Student: How does an antibody grip a site that mixes acidic side chains, exposed backbone and small hydrophobic patches? Burying a polar group costs it its water, so the binder has to offer something in exchange. The target is a phage tail assembly protein from Alphaproteobacteria.

Its sequence is: MTDKTEDKTAPASAAPAGVKTVTLPSSGKVATIRKGKGKDMRLAARHVNPAQDPIGYAMALAAQLTEIDGNPVLPEELDEMEMDDVGAIMSALPGKSLPQEMLSRS

The starting antibody Fv is: VH: EVQLVQSGAEVKKPGSSVKVSCKASGYSLYTSQISWVRQAPGQGLEWMGVILPYYGYLNYAQKFQGRVTITADESTSTAYMELSSLRSEDTAVYYCARRGAPLPSSEIYWGQGTLVTVSS VL: NFMLTQPHSVSESPGKTVTISCTRSSGSIGLSSVQWYQQRPGSAPTTVIYENNKRASGVPDRFSGSIDSSSNSASLTISGLKTEDEADYYCQSKEAFNNAMVFGGGTKLTVL

Predicted starting complex, target first:
């Protein structure tokens, strides 16, 4: 018979509801990725035209949904990260974050 | 060294408003995160709110919701905090704090502070 | 929401080492970076540690920061204490995505 302790134990990786956590493979930093809404897509499109630059749009959206070590990040910060760290963030993004036809235009 | 320059000290009457400015030199305000923090005499640091202009994001501490307005003017690289319906307990030093670009630094820089005195 | 708890005061002799603790009440200390600020009387806060363990520009190497996941805490360590280190020290972290800064209550360091 195992007695359950209260939730005062050190909560590893416990993130707010609807948030994923990823330890980045190269930097070891912790990325937290939230679920997006339609407004996130619209806001990212204000900065990068997805029809002209679908990869840049994907990066802008990824940056908008992600904090690294609890800090908001800009798309330019992702440009300076190791590729496998960016890949880990991109893999953790919610479902259909980008329309497939936008990715195929460049 | 301080990279943020705030407006000068102000003396205000109860019920009035104050608008404190925070000018960022040599950095894009658009890509910055600007937080406002105050400190009443002999007290600790109290967060008031934050603006992330790139994302159009604003968040205010619940205590100040409805009385505080934080804005940024990209053309002058200046952030503003306006506090309305002033009371004597709003007497404090008001600070802006900035996490800026370029990457990868998340180092936070503080303005010199603006003393706001509310006395009747 | 969470709280950051610091000792109210600490004191130590010049040349010695002091450690100031900062314990997070809920959520992992490791999910958000911890900053440490120094504030001398009458002055604005200045950053001494950011991103848990990085020294801010111009900060002597006798200042160091760390986090400990098992105790859910951060620590500021100052070695070779000097009288000029006498100040208030605040730890700070934040909530995910709402960007609210959460400050510890502050620790008064006295160098005797």
């Amino acid at each position: 018979m195992t007695d359950k302790t209260e939730d005062k134990t050190a909560p590893a990786s416990a993130a707010p509801a609807g948030v994923k956590t990823v330890t980045l493979p190269s930097s070891g930093k912790v990325a937290t990725i939230r679920k997006g809404k339609g407004k996130d897509m619209r806001l990212a499109a204000r900065h990068v035209n997805p029809a002209q630059d679908p990869i840049g749009y994907a990066m802008a959206l990824a940056a908008q949904l992600t904090e690294i070590d609890g800090n908001p990040v800009l798309p330019e910060e992702l440009d300076e990260m190791e590729m496998d760290d960016v890949g880990a963030i991109m893999s953790a993004l919610p479902g259909k974050s980008l329309p497939q036809e936008m990715l195929s235009r460049s | 060294e301080v990279q943020l320059v705030q407006s000068g000290a102000e003396v205000k009457k109860p019920g009035s408003s104050v608008k404190v400015s925070c000018k960022a030199s040599g950095y894009s305000l658009y890509t910055s995160q600007i937080s406002w923090v105050r400190q009443a005499p002999g007290q600790g640091l109290e967060w008031m709110g934050v603006i992330l202009p790139y994302y159009g994001y604003l968040n205010y501490a619940q205590k100040f919701q409805g009385r505080v307005t934080i804005t940024a003017d990209e053309s002058t690289s200046t952030a503003y905090m306006e506090l309305s319906s002033l009371r004597s307990e709003d007497t404090a030093v008001y600070y802006c704090a900035r996490r800026g670009a370029p990457l990868p630094s998340s180092e936070i820089y503080w303005g010199q502070g603006t003393l706001v005195t509310v006395s009747s | 929401n969470f709280m950051l708890t610091q000792p109210h005061s600490v004191s130590e002799s010049p040349g010695k080492t002091v450690t100031i603790s900062c314990t997070r009440s809920s959520g992992s200390i490791g999910l958000s970076s911890v900053q440490w600020y120094q504030q001398r009387p009458g002055s604005a806060p200045t950053t001494v540690i950011y991103e848990n363990n990085k020294r801010a520009s111009g900060v002597p190497d006798r200042f160091s920061g760390s986090i400990d996941s098992s105790s859910n805490s951060a620590s500021l360590t100052i070695s070779g204490l000097k009288t000029e280190d006498e100040a208030d020290y605040y730890c700070q972290s934040k909530e995910a995505f709402n960007n609210a800064m959460v400050f510890g209550g502050g620790t008064k360091l006295t160098v005797l």

Tutor: We can compare variants, each against the working design, meaning the best so far. All structures and binding effects here are model predictions, not experimental findings. Numbering is sequential along each chain and follows no antibody scheme.

Student: Light-chain Leu31 in CDR-L1 makes a backbone-to-backbone hydrogen bond with target Gly70. After L31I, does binding go down?

Tutor: No, predicted binding stays about level, so leucine remains. Isoleucine keeps that bond, which needs no particular side chain, and adds contacts with target Ala15, Thr21 and Thr32 that bring no clear benefit.

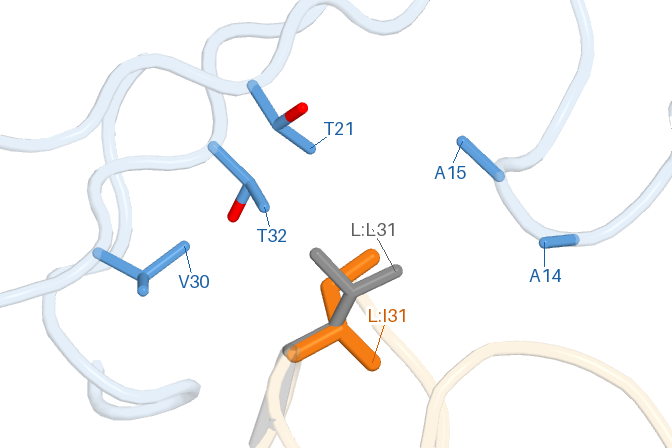
Light-chain L31I near target Ala15, Thr21 and Thr32, with the old side chain gray, the new one orange and target residues blue. Dashes in these pictures mark polar contacts in a single prediction; the text follows the consensus of the predictions, so the two can differ.

Student: Heavy-chain Ser106 grazes target Asn71, while light-chain Lys94 forms a salt bridge with target Glu67 and a hydrogen bond to the Gly70 backbone. How would S106E with K94I change engagement?

Tutor: The pair weakens predicted engagement and is dropped. The pose shifts, isoleucine loses both polar links, and the new glutamate sits near target Glu77. Either lost bonding or charge repulsion could be responsible.

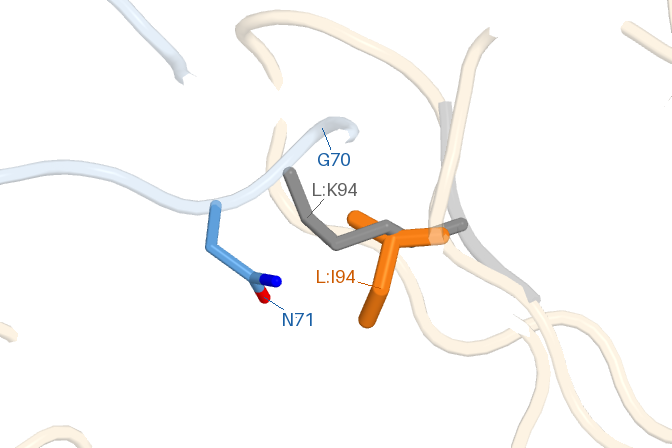
Light-chain K94I near target Gly70 and Asn71, with the old binder overlaid on the new pose.

Student: Light-chain Phe97 in CDR-L3 lies against target Val19, Thr32, Ile33, Arg34 and Glu67. How does F97N change affinity?

Tutor: It is predicted to lower it, so phenylalanine stays. Asparagine keeps a backbone hydrogen bond to target Glu67 but packs only against Arg34. A small amide probably cannot cover the surface that the ring spans.

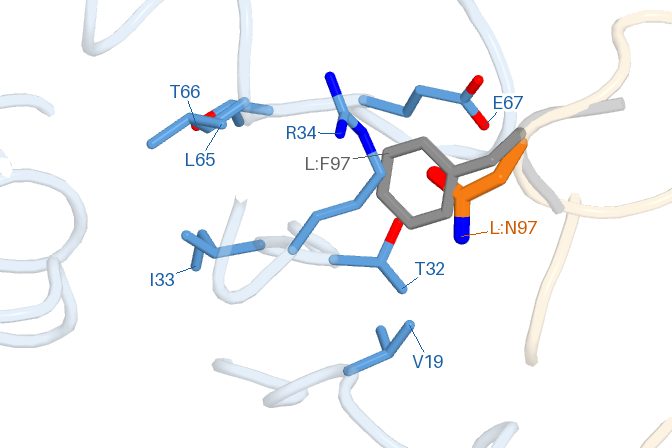
Light-chain F97N amid target Val19, Thr32, Ile33, Arg34 and Glu67.

Student: Heavy-chain Gln33 in CDR-H1 just brushes target Pro72. Is Q33L likely to strengthen binding?

Tutor: Yes, predicted binding improves, and Q33L enters the working design. Leucine rests against Pro72, whose nonpolar ring plausibly prefers a hydrocarbon neighbor. Elsewhere, heavy-chain Tyr57 gains a hydrogen bond to the target Gln64 backbone, and light-chain Lys94 trades its Glu67 and Gly70 contacts for a bond to target Asn71.

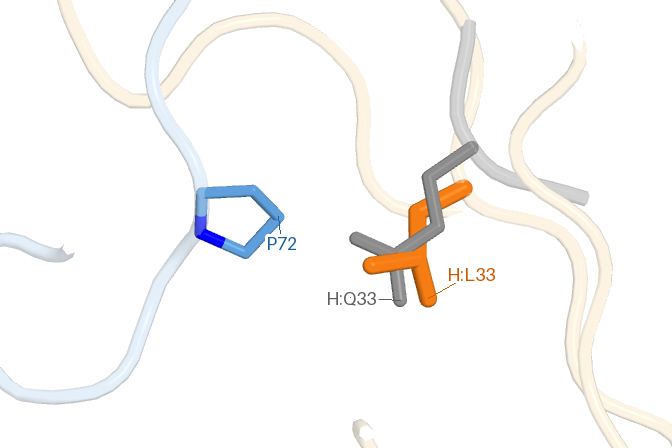
Heavy-chain Q33L beside target Pro72.

Student: Heavy-chain Arg99 in CDR-H3 leans on target Asn71 and hydrogen-bonds to the Pro72 backbone. After R99E, does binding go down?

Tutor: Yes, predicted binding falls sharply, and the mutation is rejected. No reliable pose emerges. Glutamate cannot donate that hydrogen bond, and its negative charge probably sits badly beside this acidic stretch of the target.

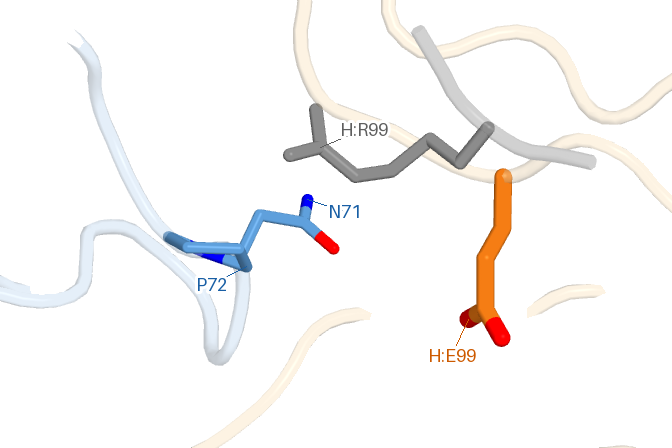
Heavy-chain R99E with target Asn71 and Pro72.

Student: Light-chain Ala96 hardly reaches target Glu67, and light-chain Asn99 rests on target Pro72. How would A96V with N99F change engagement?

Tutor: They leave modelled engagement about unchanged, and neither is kept. Valine reaches target Pro16 and Thr32, while phenylalanine stays on Pro72. Salt bridges appear elsewhere as hydrogen bonds disappear, so gains and losses may cancel.

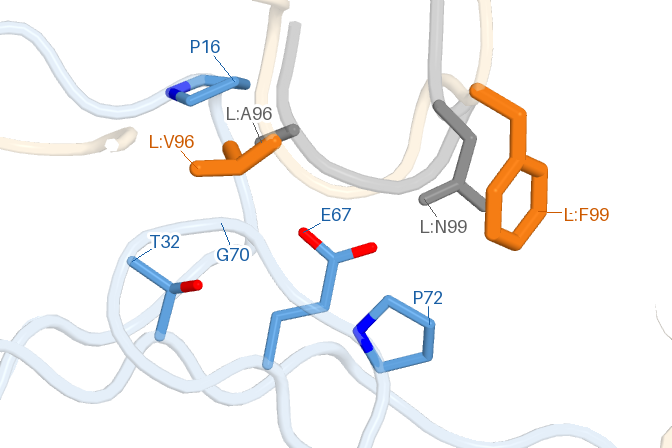
Light-chain A96V and N99F with target Pro16, Thr32, Glu67 and Pro72.

Student: Heavy-chain Ser106 has only its slight contact with target Asn71, and light-chain Phe97 covers the patch around target Val19. How does S106L with F97D change affinity?

Tutor: The pair lowers predicted affinity greatly and is discarded. Leucine does settle against Asn71, but aspartate only skims target Pro16 and Glu67. Replacing a ring with a charge is the likelier cause, though this step does not separate the mutations.

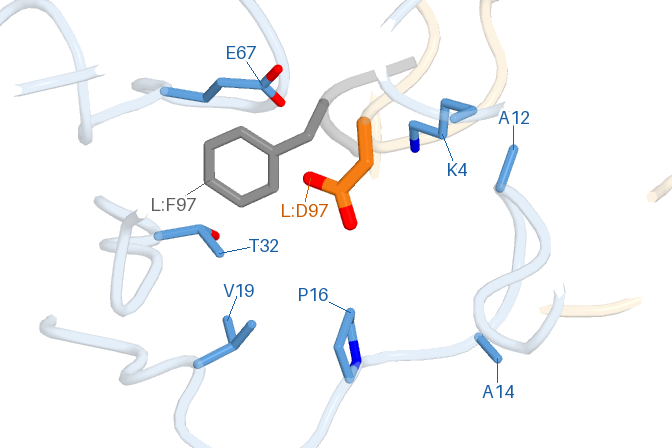
Light-chain F97D near target Pro16, Val19, Thr32 and Glu67.

Student: Light-chain Gly30 lies at the edge of target Val30. Is G30L, together with F97N at that same light-chain ring, likely to strengthen binding?

Tutor: No, predicted binding weakens, and both are left out. Leucine finds little to touch. Asparagine now contacts target Val19, Arg34 and Glu67 and hydrogen-bonds to Thr32, yet the result resembles F97N alone, suggesting that this bond cannot replace the ring.

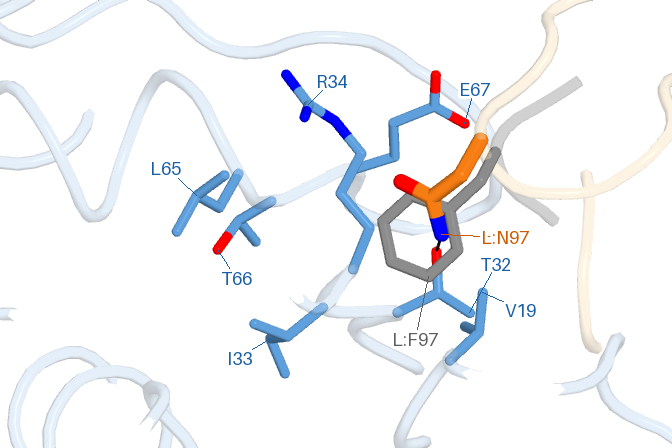
Light-chain F97N with target Val19, Thr32, Arg34 and Glu67.

Student: Heavy-chain Tyr54 in CDR-H2 nestles against target His47, Leu74 and Pro75. After Y54P, does binding go down?

Tutor: Yes, steeply in the prediction, so tyrosine stays. The variant cannot be placed with confidence. Proline removes the aromatic surface and restricts the backbone, and either could disrupt this loop's fit.

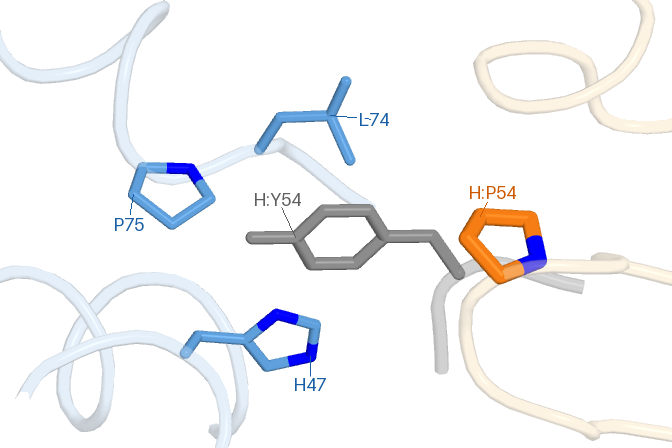
Heavy-chain Y54P overlaid on the earlier pose, with target His47, Leu74 and Pro75.

Student: Back at heavy-chain Arg99, which touches target Asn71 and Pro72, how does R99K change affinity?

Tutor: It raises predicted affinity and is carried forward. Lysine keeps the positive charge and the Asn71 contact without the bond to Pro72. Heavy-chain Leu33 loses its packing there, but heavy-chain Leu103 settles onto target Pro72 and Leu74, its backbone bonding to Glu77. The slimmer cation may let CDR-H3 seat better.

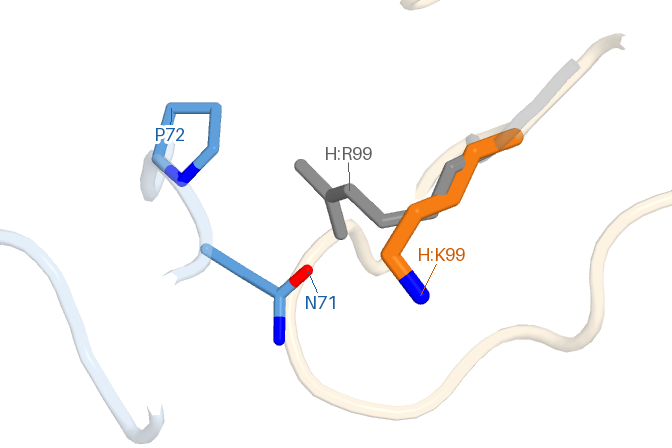
Heavy-chain R99K beside target Asn71 and Pro72.

Student: With heavy-chain Leu103 now on target Pro72 and Leu74, how would L103M change engagement?

Tutor: It weakens computed engagement, so leucine remains. Methionine lies against target Glu80 instead, the bond to Glu77 goes, and heavy-chain Pro104 leaves target Ile68 and Val73. Leucine's compact, branched shape seems to matter beyond its hydrophobicity.

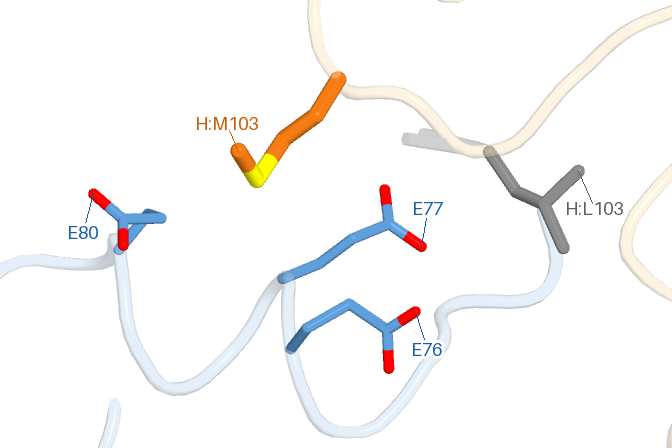
Heavy-chain L103M near target Glu76, Glu77 and Glu80, with the old binder overlaid on the new pose.

Student: Heavy-chain Lys99 contacts target Asn71, while light-chain Leu31 now only skirts target Thr21, Val30, Asp69 and Gly70. After K99W with L31S, does binding go down?

Tutor: Yes, the predicted loss is large, and neither is adopted. The pose moves, leaving tryptophan scarcely touching Asn71 and serine scarcely touching Gly70. A bulky, uncharged residue at heavy-chain 99 is a plausible cause, but the serine may contribute.

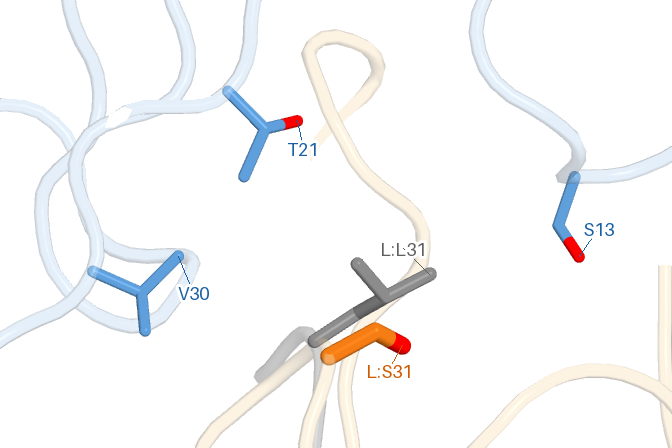
Light-chain L31S with target Ser13, Thr21 and Val30.

Student: Heavy-chain Leu103 still covers target Pro72 and Leu74. How does L103F change affinity?

Tutor: Predicted affinity drops a long way, so the working design stands. In a shifted pose, phenylalanine meets target Glu77 and Met81, and heavy-chain Pro104 again loses its packing. Like methionine, the ring apparently fails to fit where leucine sits.

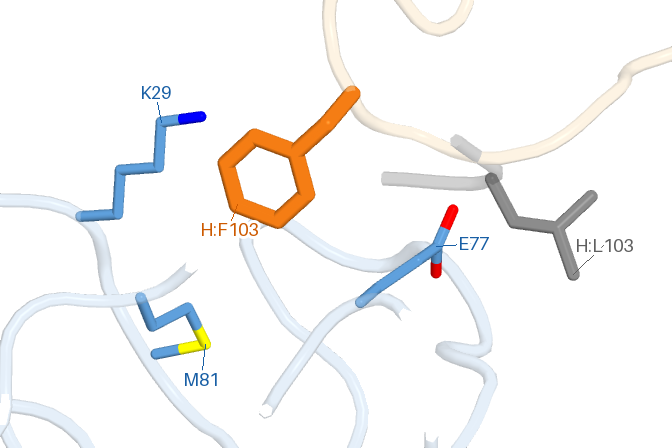
Heavy-chain L103F near target Glu77 and Met81, with the old binder overlaid on the new pose.

Student: Heavy-chain Tyr55 hydrogen-bonds to the backbone of target Gln64 and Val73 and touches Gln64 and Leu74. Is Y55F likely to strengthen binding?

Tutor: No, it is predicted to weaken it severely and is set aside. Phenylalanine contacts target Ala63, Gln64, Val73 and Leu74, but both hydrogen bonds vanish. Only the hydroxyl has been removed, which suggests that the covered backbone needs a polar partner.

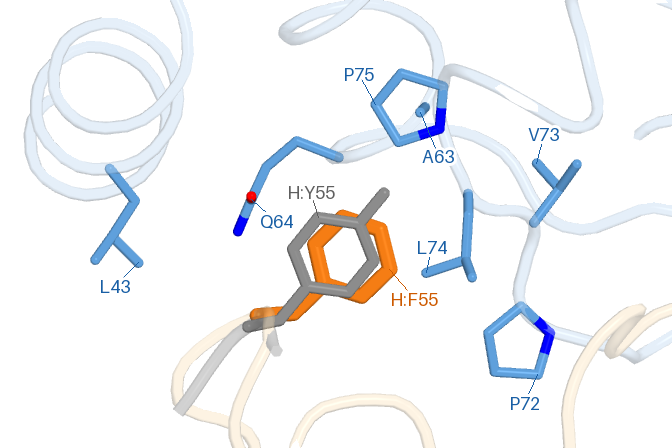
Heavy-chain Y55F among target Ala63, Gln64, Val73 and Leu74.

Student: And after heavy-chain Y55L, at the same tyrosine between target Gln64 and Val73, does binding go down?

Tutor: Yes, predicted binding is again far weaker, and tyrosine is retained. Leucine touches target Leu74 and bonds to Gln64 through its own backbone, but the Val73 link is gone. The missing hydroxyl could explain both results.

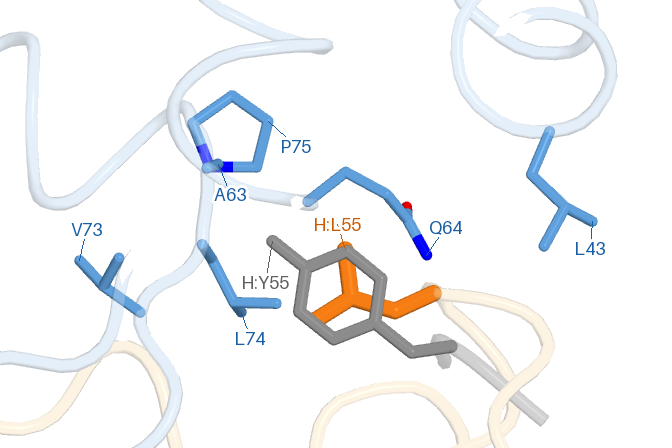
Heavy-chain Y55L with target Gln64, Val73 and Leu74.

Student: Heavy-chain Pro104 sits against target Ile68 and Val73, and light-chain Ala96 grazes target Glu67. How would P104S with A96L change engagement?

Tutor: They strengthen predicted engagement, and both join the working design. Serine keeps the Val73 contact, its backbone bonds to target Asn71, Pro72 and Glu77, and its hydroxyl also bonds to Glu77. Leucine reaches target Thr32, and heavy-chain Tyr30 gains a bond to target His47. Replacing proline frees a backbone NH, which may help, but neither mutation can take sole credit.

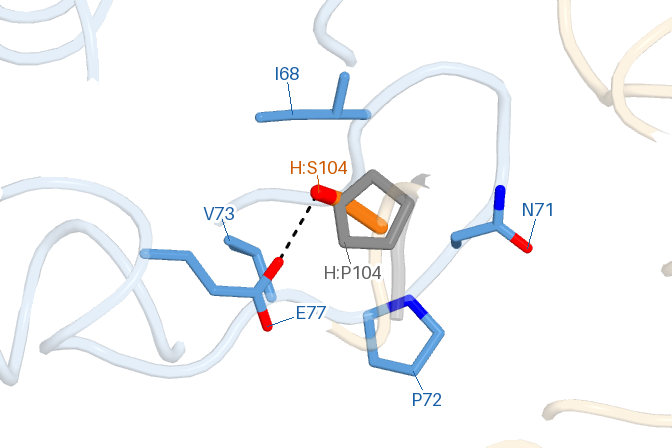
Heavy-chain P104S with target Ile68, Asn71, Pro72, Val73 and Glu77.

Student: Light-chain Phe97 still spans target Val19, Thr32, Ile33, Arg34 and Glu67. How does F97D alone change affinity?

Tutor: It lowers predicted affinity and is not kept. The backbone bond to Glu67 survives, but the packing disappears and aspartate lies close to that glutamate. Repulsion probably adds to the cost of losing the ring.

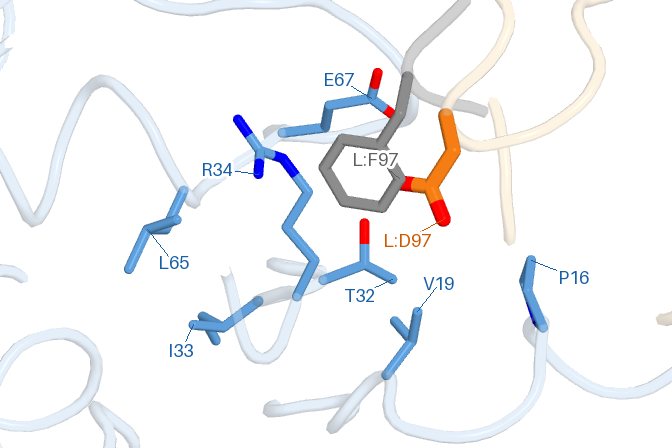
Light-chain F97D amid target Val19, Thr32, Ile33, Arg34 and Glu67.

Student: Heavy-chain Tyr54 contacts target His47, Leu74 and Pro75, and its backbone now bonds to His47. Is Y54T likely to strengthen binding?

Tutor: No, modelled binding is much weaker, so tyrosine stays. Threonine keeps only the Leu74 contact. Since it lacks proline's backbone restriction and still fares poorly, the broad ring is probably what both replacements miss.

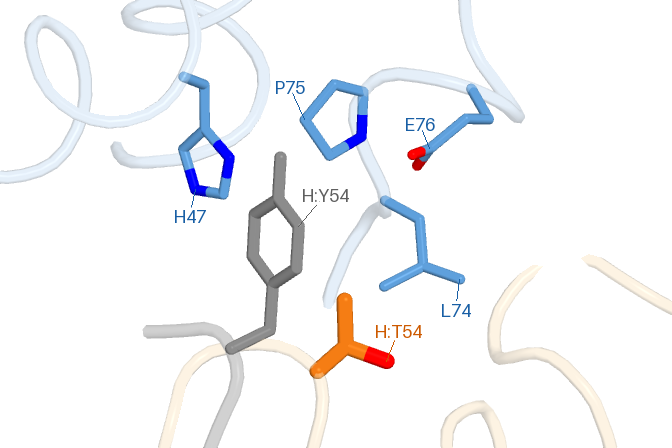
Heavy-chain Y54T near target His47, Leu74 and Pro75.

Student: Which design comes out best overall?

Tutor: The one carrying heavy-chain Q33L, R99K and P104S with light-chain A96L. It is predicted to bind far better than the start, through a confidently modelled interface.

Its sequence is: VH: EVQLVQSGAEVKKPGSSVKVSCKASGYSLYTSLISWVRQAPGQGLEWMGVILPYYGYLNYAQKFQGRVTITADESTSTAYMELSSLRSEDTAVYYCARKGAPLSSSEIYWGQGTLVTVSS VL: NFMLTQPHSVSESPGKTVTISCTRSSGSIGLSSVQWYQQRPGSAPTTVIYENNKRASGVPDRFSGSIDSSSNSASLTISGLKTEDEADYYCQSKELFNNAMVFGGGTKLTVL

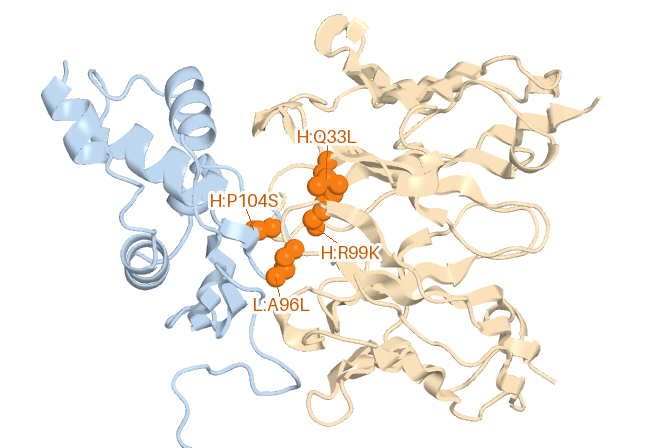
The final complex, with the target pale blue, the binder pale orange and side chains that differ from the start as orange spheres.

Student: What does this target want from a binder?

Tutor: The predictions favor three aromatic anchors: heavy-chain Tyr54 against target His47, Leu74 and Pro75; heavy-chain Tyr55, with its hydroxyl reaching the target backbone at Val73; and light-chain Phe97 across the strands around target Val19 and Thr32.

Along the target loop from Asn71 to Leu74, they favor leucines at heavy-chain 33 and 103 and a positive charge at heavy-chain 99, with lysine ahead of arginine. A hydrogen-bonding serine at heavy-chain 104 and a leucine at light-chain 96 are supported as a pair.

They disfavor shrinking the anchors, removing that tyrosine hydroxyl, putting methionine or phenylalanine at heavy-chain 103, and probably placing acidic side chains near target Glu67 or Glu77. Extra contact alone is not enough: the predictions favor nonpolar shapes that fit, alongside polar partners for the backbone they cover.